The target is a surface antigen from Povalibacter, possibly just one domain of it. The site spans helices, strands and loops, and mixes hydrophobic side chains with polar and charged ones.

Target sequence: MNTRVLLSALAMSTVLLSSGASAAGLGFLKNSPLYYFTQADMKLMNEAARAVLDAPEPHGQREWKNPKTGYSGKVESLGNFRSADGETCRKLKLWNQAKGIESESVFPVCKTEKGDWQLASGKELTKV

The binder, a 118-residue nanobody, starts as: EVQLVESGGGLVQAGGSLRLSCAASGSTFDSLAQRWYRQAPGKQRELVASILLFDITYYVDSVKGRFTISRDNAENTLYLQMNSLKPEDTAVYYCWDLQYRNLNKDYWGQGTQVTVSS

Predicted starting complex, target first:
Amino acid sequence: MNTRVLLSALAMSTVLLSSGASAAGLGFLKNSPLYYFTQADMKLMNEAARAVLDAPEPHGQREWKNPKTGYSGKVESLGNFRSADGETCRKLKLWNQAKGIESESVFPVCKTEKGDWQLASGKELTKV
Amino acid sequence: EVQLVESGGGLVQAGGSLRLSCAASGSTFDSLAQRWYRQAPGKQRELVASILLFDITYYVDSVKGRFTISRDNAENTLYLQMNSLKPEDTAVYYCWDLQYRNLNKDYWGQGTQVTVSS
Repeated sequence: MNTRVLLSALAMSTVLLSSGASAAGLGFLKNSPLYYFTQADMKLMNEAARAVLDAPEPHGQREWKNPKTGYSGKVESLGNFRSADGETCRKLKLWNQAKGIESESVFPVCKTEKGDWQLASGKELTKV
Repeated sequence: EVQLVESGGGLVQAGGSLRLSCAASGSTFDSLAQRWYRQAPGKQRELVASILLFDITYYVDSVKGRFTISRDNAENTLYLQMNSLKPEDTAVYYCWDLQYRNLNKDYWGQGTQVTVSS
């Protein structure tokens, strides 16, 4: 069974907190690859994401795989964008899989003057 | 489960700085998101800052450039560095954690008071 899960910082928090405690609500958790990830899987995913965000090329990508679990994923930048405020932005695409379940999410992020990446949901971004 | 304890609040003059800490008893490697909220007297609790996977952050406009959210996974601790404090930052500050293995349960700290005098 392949299930795609779209992640949004605001949408994820709102949807998850408003879900009931019924058996159907718990079934949602069993359809996410993140449910199965170990600390090592999470570390590999985070390192791949940082490598793509820190890379100078606009369409960088990085695959990761944990040979102990067999879980894997891919992080890809969908190009450089500019916000109305002149910020440098990217859309970060994540694909993950575990236990025959997969998910795909896109995170728009913009870089601050201090060099940190911040979530840019709701901002109008223009491809560069 | 996870228990969260804030510290580092106190009284400070406008323009000063404070660093809040939120110690977790239990592992935070399952965190999908960690946040700081605040509640001023007579007001609704409001989001201040979030840190997500990959250290991607979010700040409300009123604190951008002055506050920095960060975490130390080895110490299971979430931080909020607050600089250039203003009287309007006076509030009880709460840390918050959402675990991806239990998406129906978020965790809250007890709160720490921050008071900024003019």

Numbering runs sequentially along each chain, not by an antibody scheme. All structures and changes in binding described here are computed, not measured. Each variant edits the running best, initially the starting nanobody, whose placement on the target is uncertain.

## Variant 1

What happens when p.Arg35Leu, p.Ile56Leu, p.Leu98Asp and p.Tyr100Phe alter all three binding loops, the CDRs? Predicted binding is weaker. Two edits change charge and two are conservative, but without a reliable pose none can be blamed.

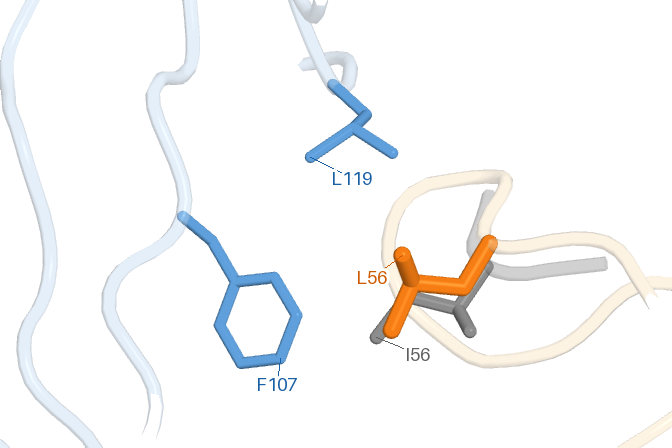
Position 56 with p.Ile56Leu and target Phe107 and Leu119; in close-ups, old side chains are gray, new ones orange and target residues blue. Each close-up shows one of several predicted models, with close polar atoms joined by dashes; the text follows the consensus of the predictions, so the two can differ.

## Variant 2

How does p.Arg101Phe in CDR3 fare? It weakens predicted binding. An aromatic ring replaces a flexible, positive side chain, and the pose stays too uncertain to explain the loss.

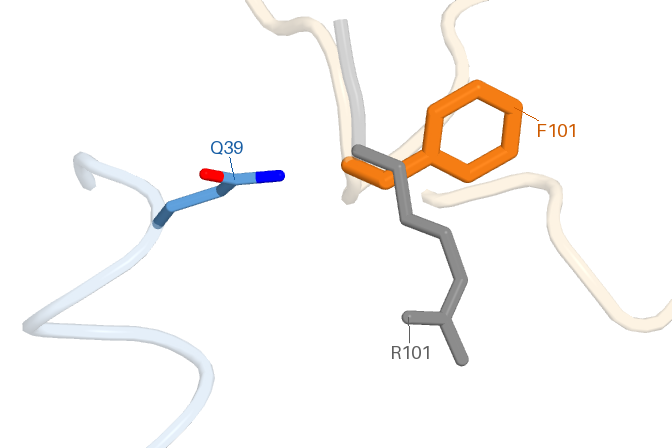
The p.Arg101Phe edit, with target Gln39.

## Variant 3

What follows from p.Tyr58Phe and p.Tyr59Gln in CDR2, with p.Arg101Leu and p.Leu103Phe in CDR3? Binding is predicted to be weaker. Position 101 again loses its charge, but the other edits and an unresolved pose obscure the cause.

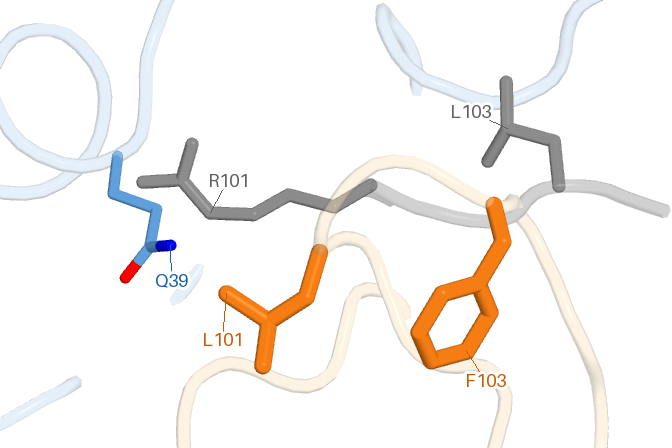
Edits p.Arg101Leu and p.Leu103Phe, with target Gln39.

## Variant 4

What is the joint effect of p.Arg35Thr, p.Phe54Asn, p.Tyr59Gln and p.Asp106Tyr? Predicted binding weakens. The edits remove two charges and, in CDR2, two aromatic rings, with no dependable contacts to show which matters.

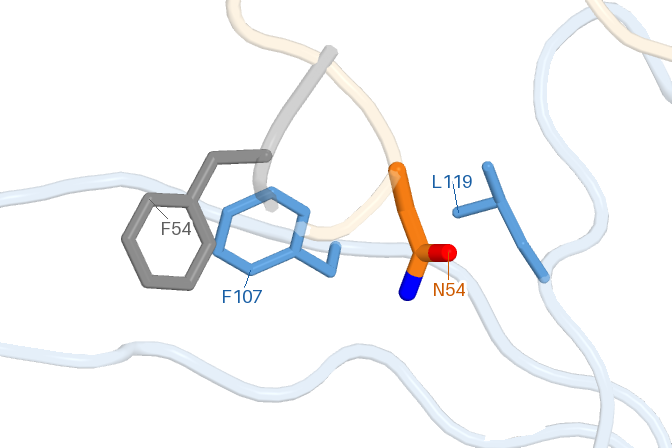
The p.Phe54Asn edit, with target Phe107 and Leu119.

## Variant 5

What does p.Phe54Asp do alone? The prediction is weaker binding. Swapping this CDR2 ring for a small acid may sacrifice hydrophobic packing, though no trustworthy pose confirms it.

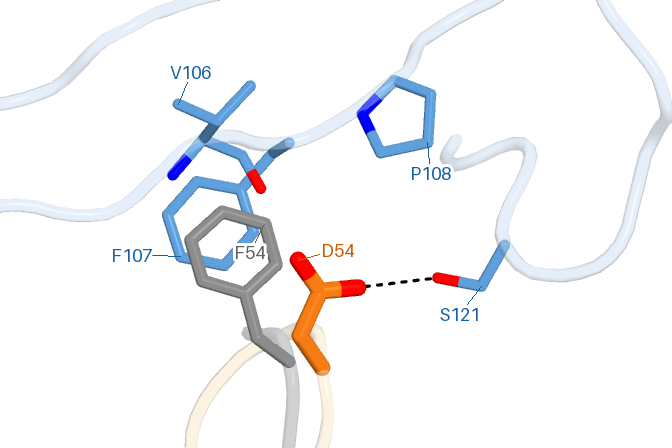
The p.Phe54Asp edit, with target Val106, Phe107, Pro108 and Ser121.

## Variant 6

How do p.Arg35Lys, p.Leu53Glu, p.Phe54Val and p.Ile56His perform together? They give weaker predicted binding. CDR2 becomes more polar and loses its phenylalanine, but placement remains uncertain and the effects cannot be separated.

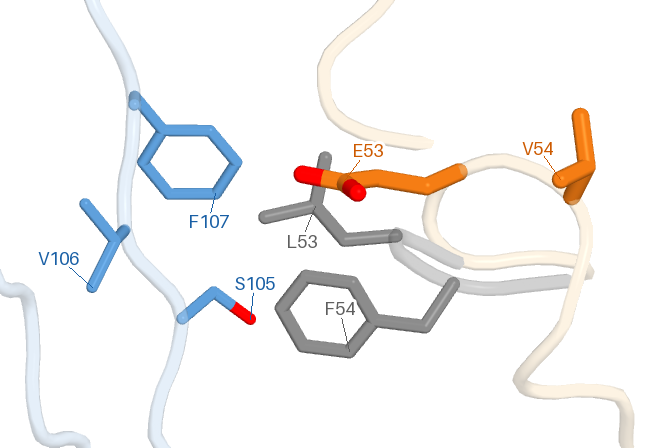
Edits p.Phe54Val and p.Leu53Glu, with target Ser105, Val106 and Phe107.

## Variant 7

What comes of p.Tyr100Asn in CDR3? Predicted binding is weaker. Asparagine offers less reach and surface than tyrosine, a possible cause that the unsettled pose cannot verify.

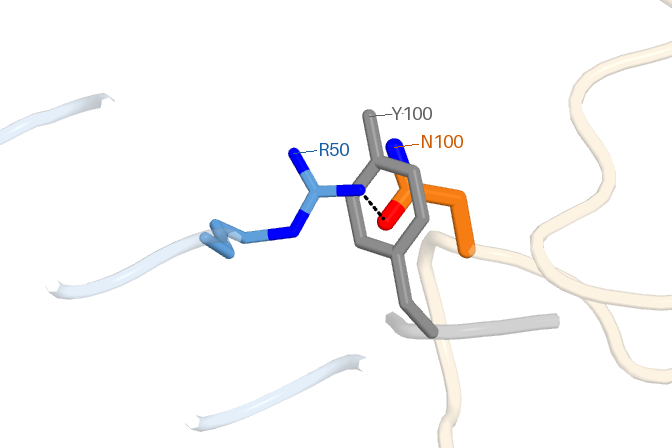
The p.Tyr100Asn edit, with target Arg50.

## Variant 8

Does adding a hydroxyl through p.Phe54Tyr matter? Binding comes out weaker in the prediction. Contacts are still unreliable, but the losses with both aspartate and tyrosine suggest that position 54 prefers a wholly nonpolar ring.

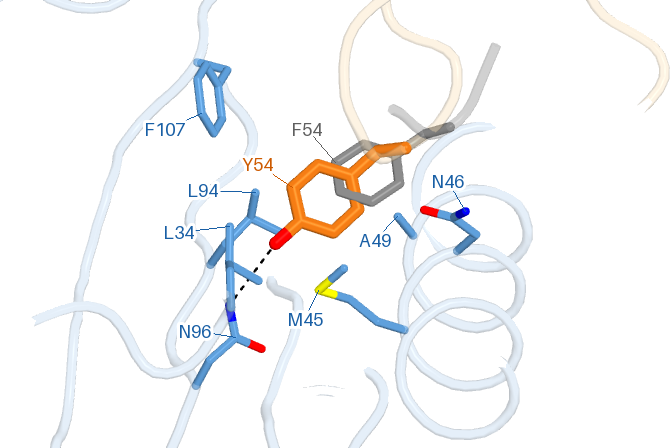
The p.Phe54Tyr edit, with target residues including Ala49, Leu94 and Phe107.

## Variant 9

What about p.Leu103Ile in CDR3? Predicted binding is essentially unchanged. The two side chains match in size and hydrophobicity, and neither gives a clear pose. The starting design remains the running best.

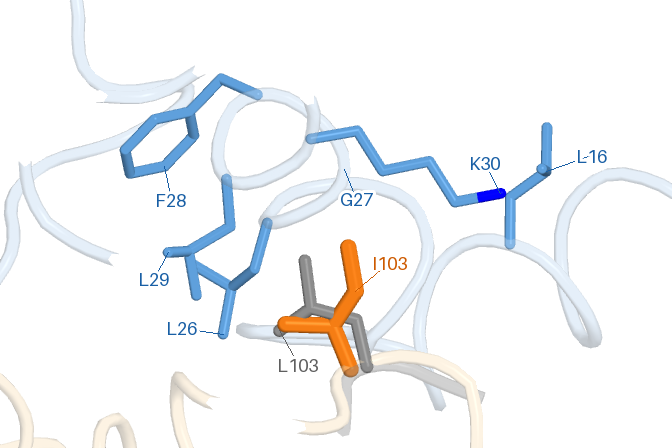
The p.Leu103Ile edit, with target residues including Leu26, Leu29 and Lys30.

## Variant 10

How does CDR2 respond to p.Leu53Arg? Predicted binding becomes weaker. Position 53 may prefer a hydrophobic side chain, as the earlier glutamate hints, although there are no reliable contacts to consult.

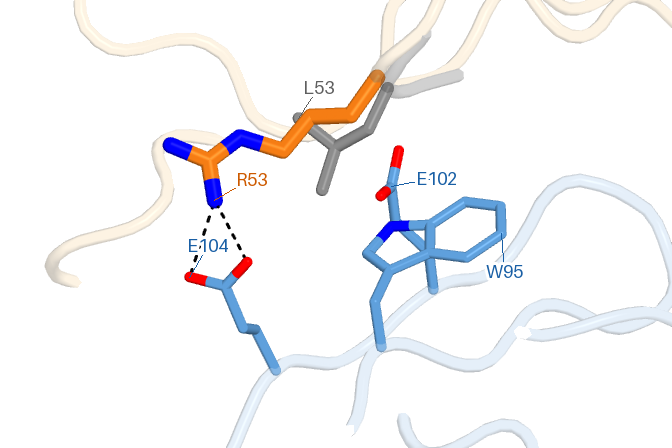
The p.Leu53Arg edit, with target Trp95, Glu102 and Glu104.

## Variant 11

What does p.Arg101Lys change? Predicted binding is stronger. A credible pose now emerges, with binder Lys101 hydrogen-bonding to the backbone of target Phe37. Lysine keeps the charge that phenylalanine and leucine lacked, and its compact tip may fit better than arginine's broad one. This variant becomes the running best.

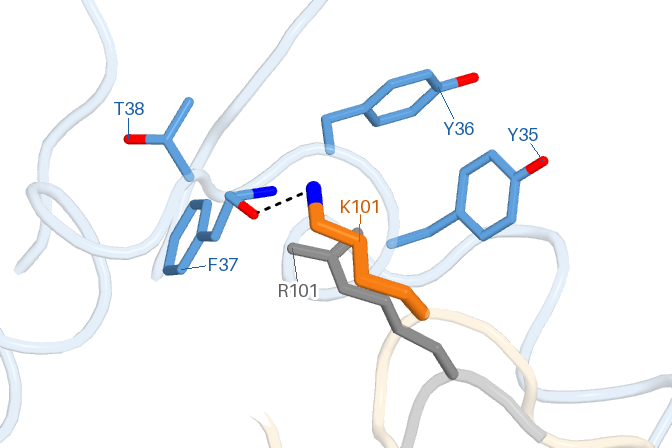
The p.Arg101Lys edit, with target Tyr35, Tyr36, Phe37 and Thr38.

## Variant 12

What results from p.Ile56Leu and p.Tyr59Asp in CDR2, plus p.Tyr100Arg and p.Asn104Asp in CDR3? Predicted binding is much stronger, and all four edits carry forward.

Binder Asn104 only grazed target Ala23, whereas Asp104 forms a salt bridge with target Lys30. Binder Arg100 keeps tyrosine's packing on target Met42 and its hydrogen bond to the Phe37 backbone, adding another to the Leu34 backbone. Arginine's several donors suit backbone carbonyls.

Binder Leu56 still contacts target Val109 but trades Gln118 and Leu119 for Trp117, while Asp59 merely brushes target Gln118, where tyrosine packed. Elsewhere, binder Phe29 and Asp30 reach target Gln39, and binder Thr57 and Lys101 lose their hydrogen bonds. The new CDR3 bonds plausibly drive the gain, but no edit is isolated.

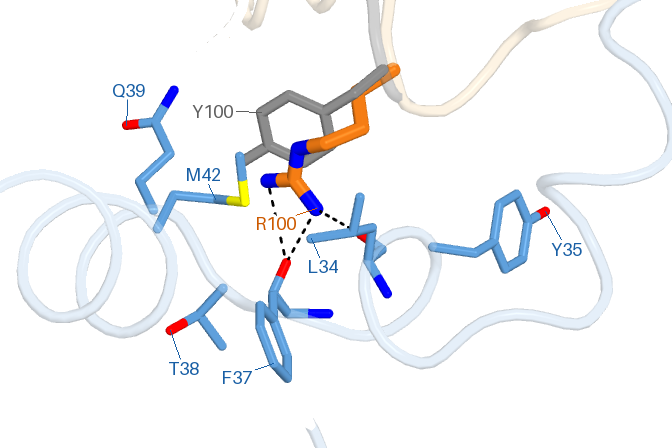
The p.Tyr100Arg edit, with target residues including Leu34, Phe37 and Met42.

## Variant 13

What effect does p.Leu103Pro have? It strengthens predicted binding and joins the running best. Leucine packed only against target Leu29, while proline also meets Lys30 and Tyr35. Since isoleucine made little difference earlier, the ring's shape or its stiffening of CDR3 may be what helps. Binder Lys101 gains a hydrogen bond to the target's Tyr35 backbone, although the recent contacts with target Gln39 fade.

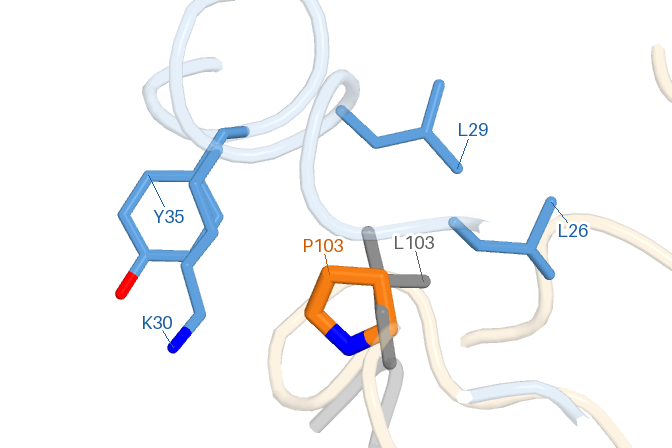
The p.Leu103Pro edit, with target Leu26, Leu29, Lys30 and Tyr35.

## Variant 14

Where do p.Asp30Ala, p.Ser50Asn, p.Arg100Val and p.Pro103Arg lead? Predicted binding is far weaker. The pose shifts, and binder Val100, unable to make arginine's side-chain hydrogen bonds, simply rests on target Tyr35. Binder Arg103 brings positive charge close to target Lys30, and binder Arg35 loses its bonds to the target's Val15 and Leu16 backbone.

Binder Ala30 gains packing on target Gln39 and Met42, while position 50 stays peripheral. Repulsion and lost hydrogen bonds probably outweigh the added packing, though the shares are unknown.

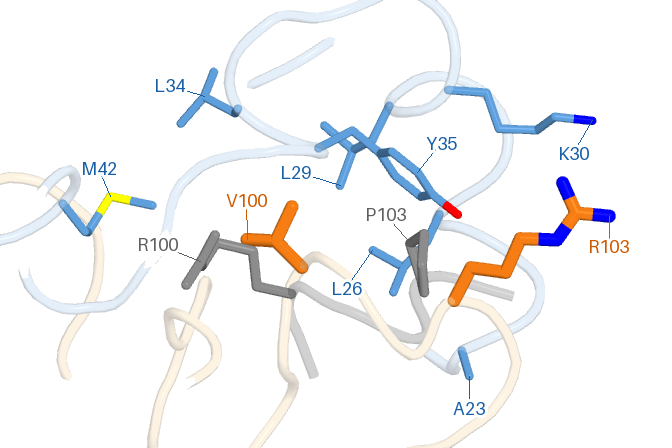
Edits p.Arg100Val and p.Pro103Arg, with target residues including Lys30, Leu34 and Tyr35.

## Variant 15

How does p.Pro103Gln compare? Predicted binding weakens sharply. Proline lay against target Leu29, Lys30 and Tyr35, but with flexible, polar glutamine no reliable pose survives. Glutamine is uncharged, so this position seems to need shape or rigidity as well as freedom from repulsion.

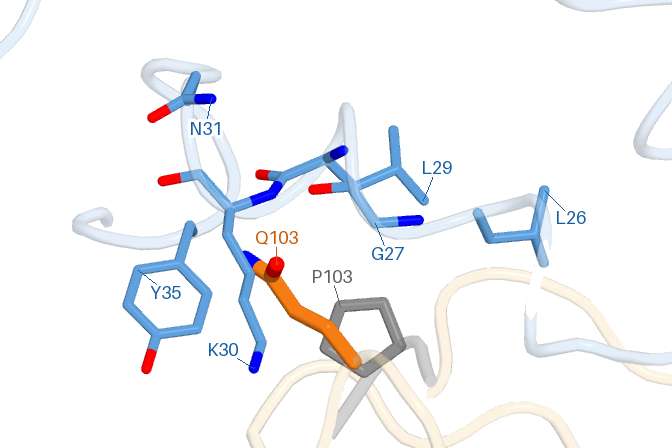
The p.Pro103Gln edit, with target residues including Leu29, Lys30 and Tyr35.

## Variant 16

What happens with p.Leu32Gln in CDR1 and p.Arg100Met in CDR3? Much weaker binding is predicted, and the pose becomes uncertain. Binder Leu32 had packed on target Leu29, a hydrophobic pairing that suits glutamine poorly. Methionine is long like arginine but cannot donate its hydrogen bonds to the target's Leu34 and Phe37 backbone. Either edit, or both, could be responsible.

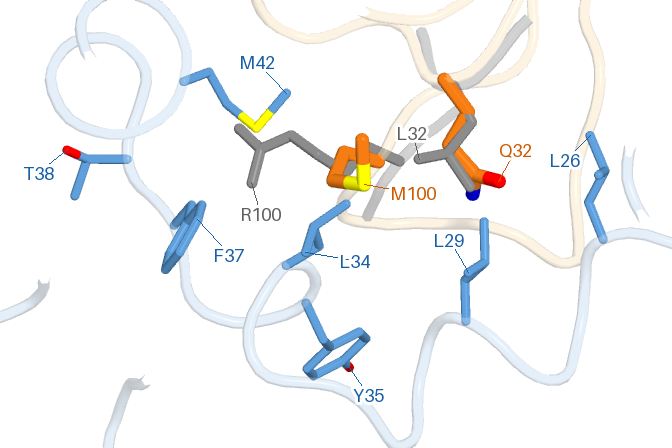
Edits p.Arg100Met and p.Leu32Gln, with target residues including Leu29, Leu34 and Phe37.

## Variant 17

What do p.Ala33Leu in CDR1 and p.Leu98Val in CDR3 produce? Predicted binding is stronger, so both are kept. Alanine scarcely reached target Leu16, whereas the longer leucine packs against it, and binder Arg35 stops doing so. Binder Val98 preserves leucine's contact with target Leu26. Binder Leu52, Pro103 and Trp108 gain packing on target Phe107, Leu26 and Ala21, respectively. A closer hydrophobic fit is a likely explanation, but neither edit is tested alone.

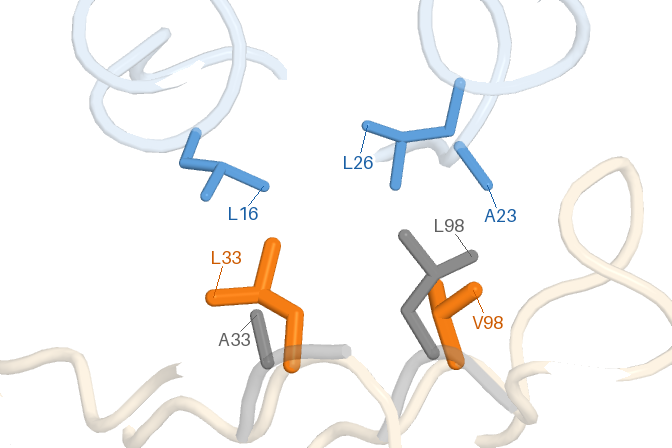
Edits p.Leu98Val and p.Ala33Leu, with target Leu16, Ala23 and Leu26.

## What this target wants

Variant 17 is the best design overall, with a confidently modelled interface and far stronger predicted binding than the start. It carries p.Ala33Leu, p.Ile56Leu, p.Tyr59Asp, p.Leu98Val, p.Tyr100Arg, p.Arg101Lys, p.Leu103Pro and p.Asn104Asp.

Final sequence: EVQLVESGGGLVQAGGSLRLSCAASGSTFDSLLQRWYRQAPGKQRELVASILLFDLTYDVDSVKGRFTISRDNAENTLYLQMNSLKPEDTAVYYCWDVQRKNPDKDYWGQGTQVTVSS

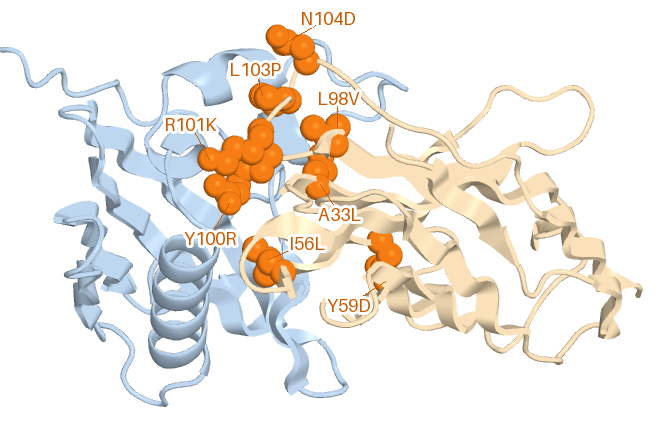
The final complex, with the target pale blue, the binder pale orange and side chains that differ from the start as orange spheres.

The predictions favor hydrophobic packing across all three CDRs. In CDR2, binder Phe54 lies among target Ala49, Leu92, Leu94 and Phe107, Leu53 covers target Met45, and Leu52 and Leu56 meet target Phe107 and Leu119. Binder Leu32, Leu33 and Val98 pair with target Leu29, Leu16 and Leu26, respectively, while rigid Pro103 fits against target Leu26, Leu29 and Lys30.

They also favor long hydrogen-bond donors facing the target's backbone: binder Arg35 at Leu16, Ser18 and Gly20, Arg100 at Leu34 and Phe37, and Lys101 at Tyr35. An acid at binder position 104 complements target Lys30, and binder Thr57 and Asp59 hydrogen-bond to target Gln118. Several of these preferences rest on combined edits or final contacts alone.

The predictions argue against polar groups at binder position 54, charge at 53, short or nonpolar side chains at 100, hydrophobic ones at 101, and exchanging Pro103 for glutamine or for a positive residue beside target Lys30.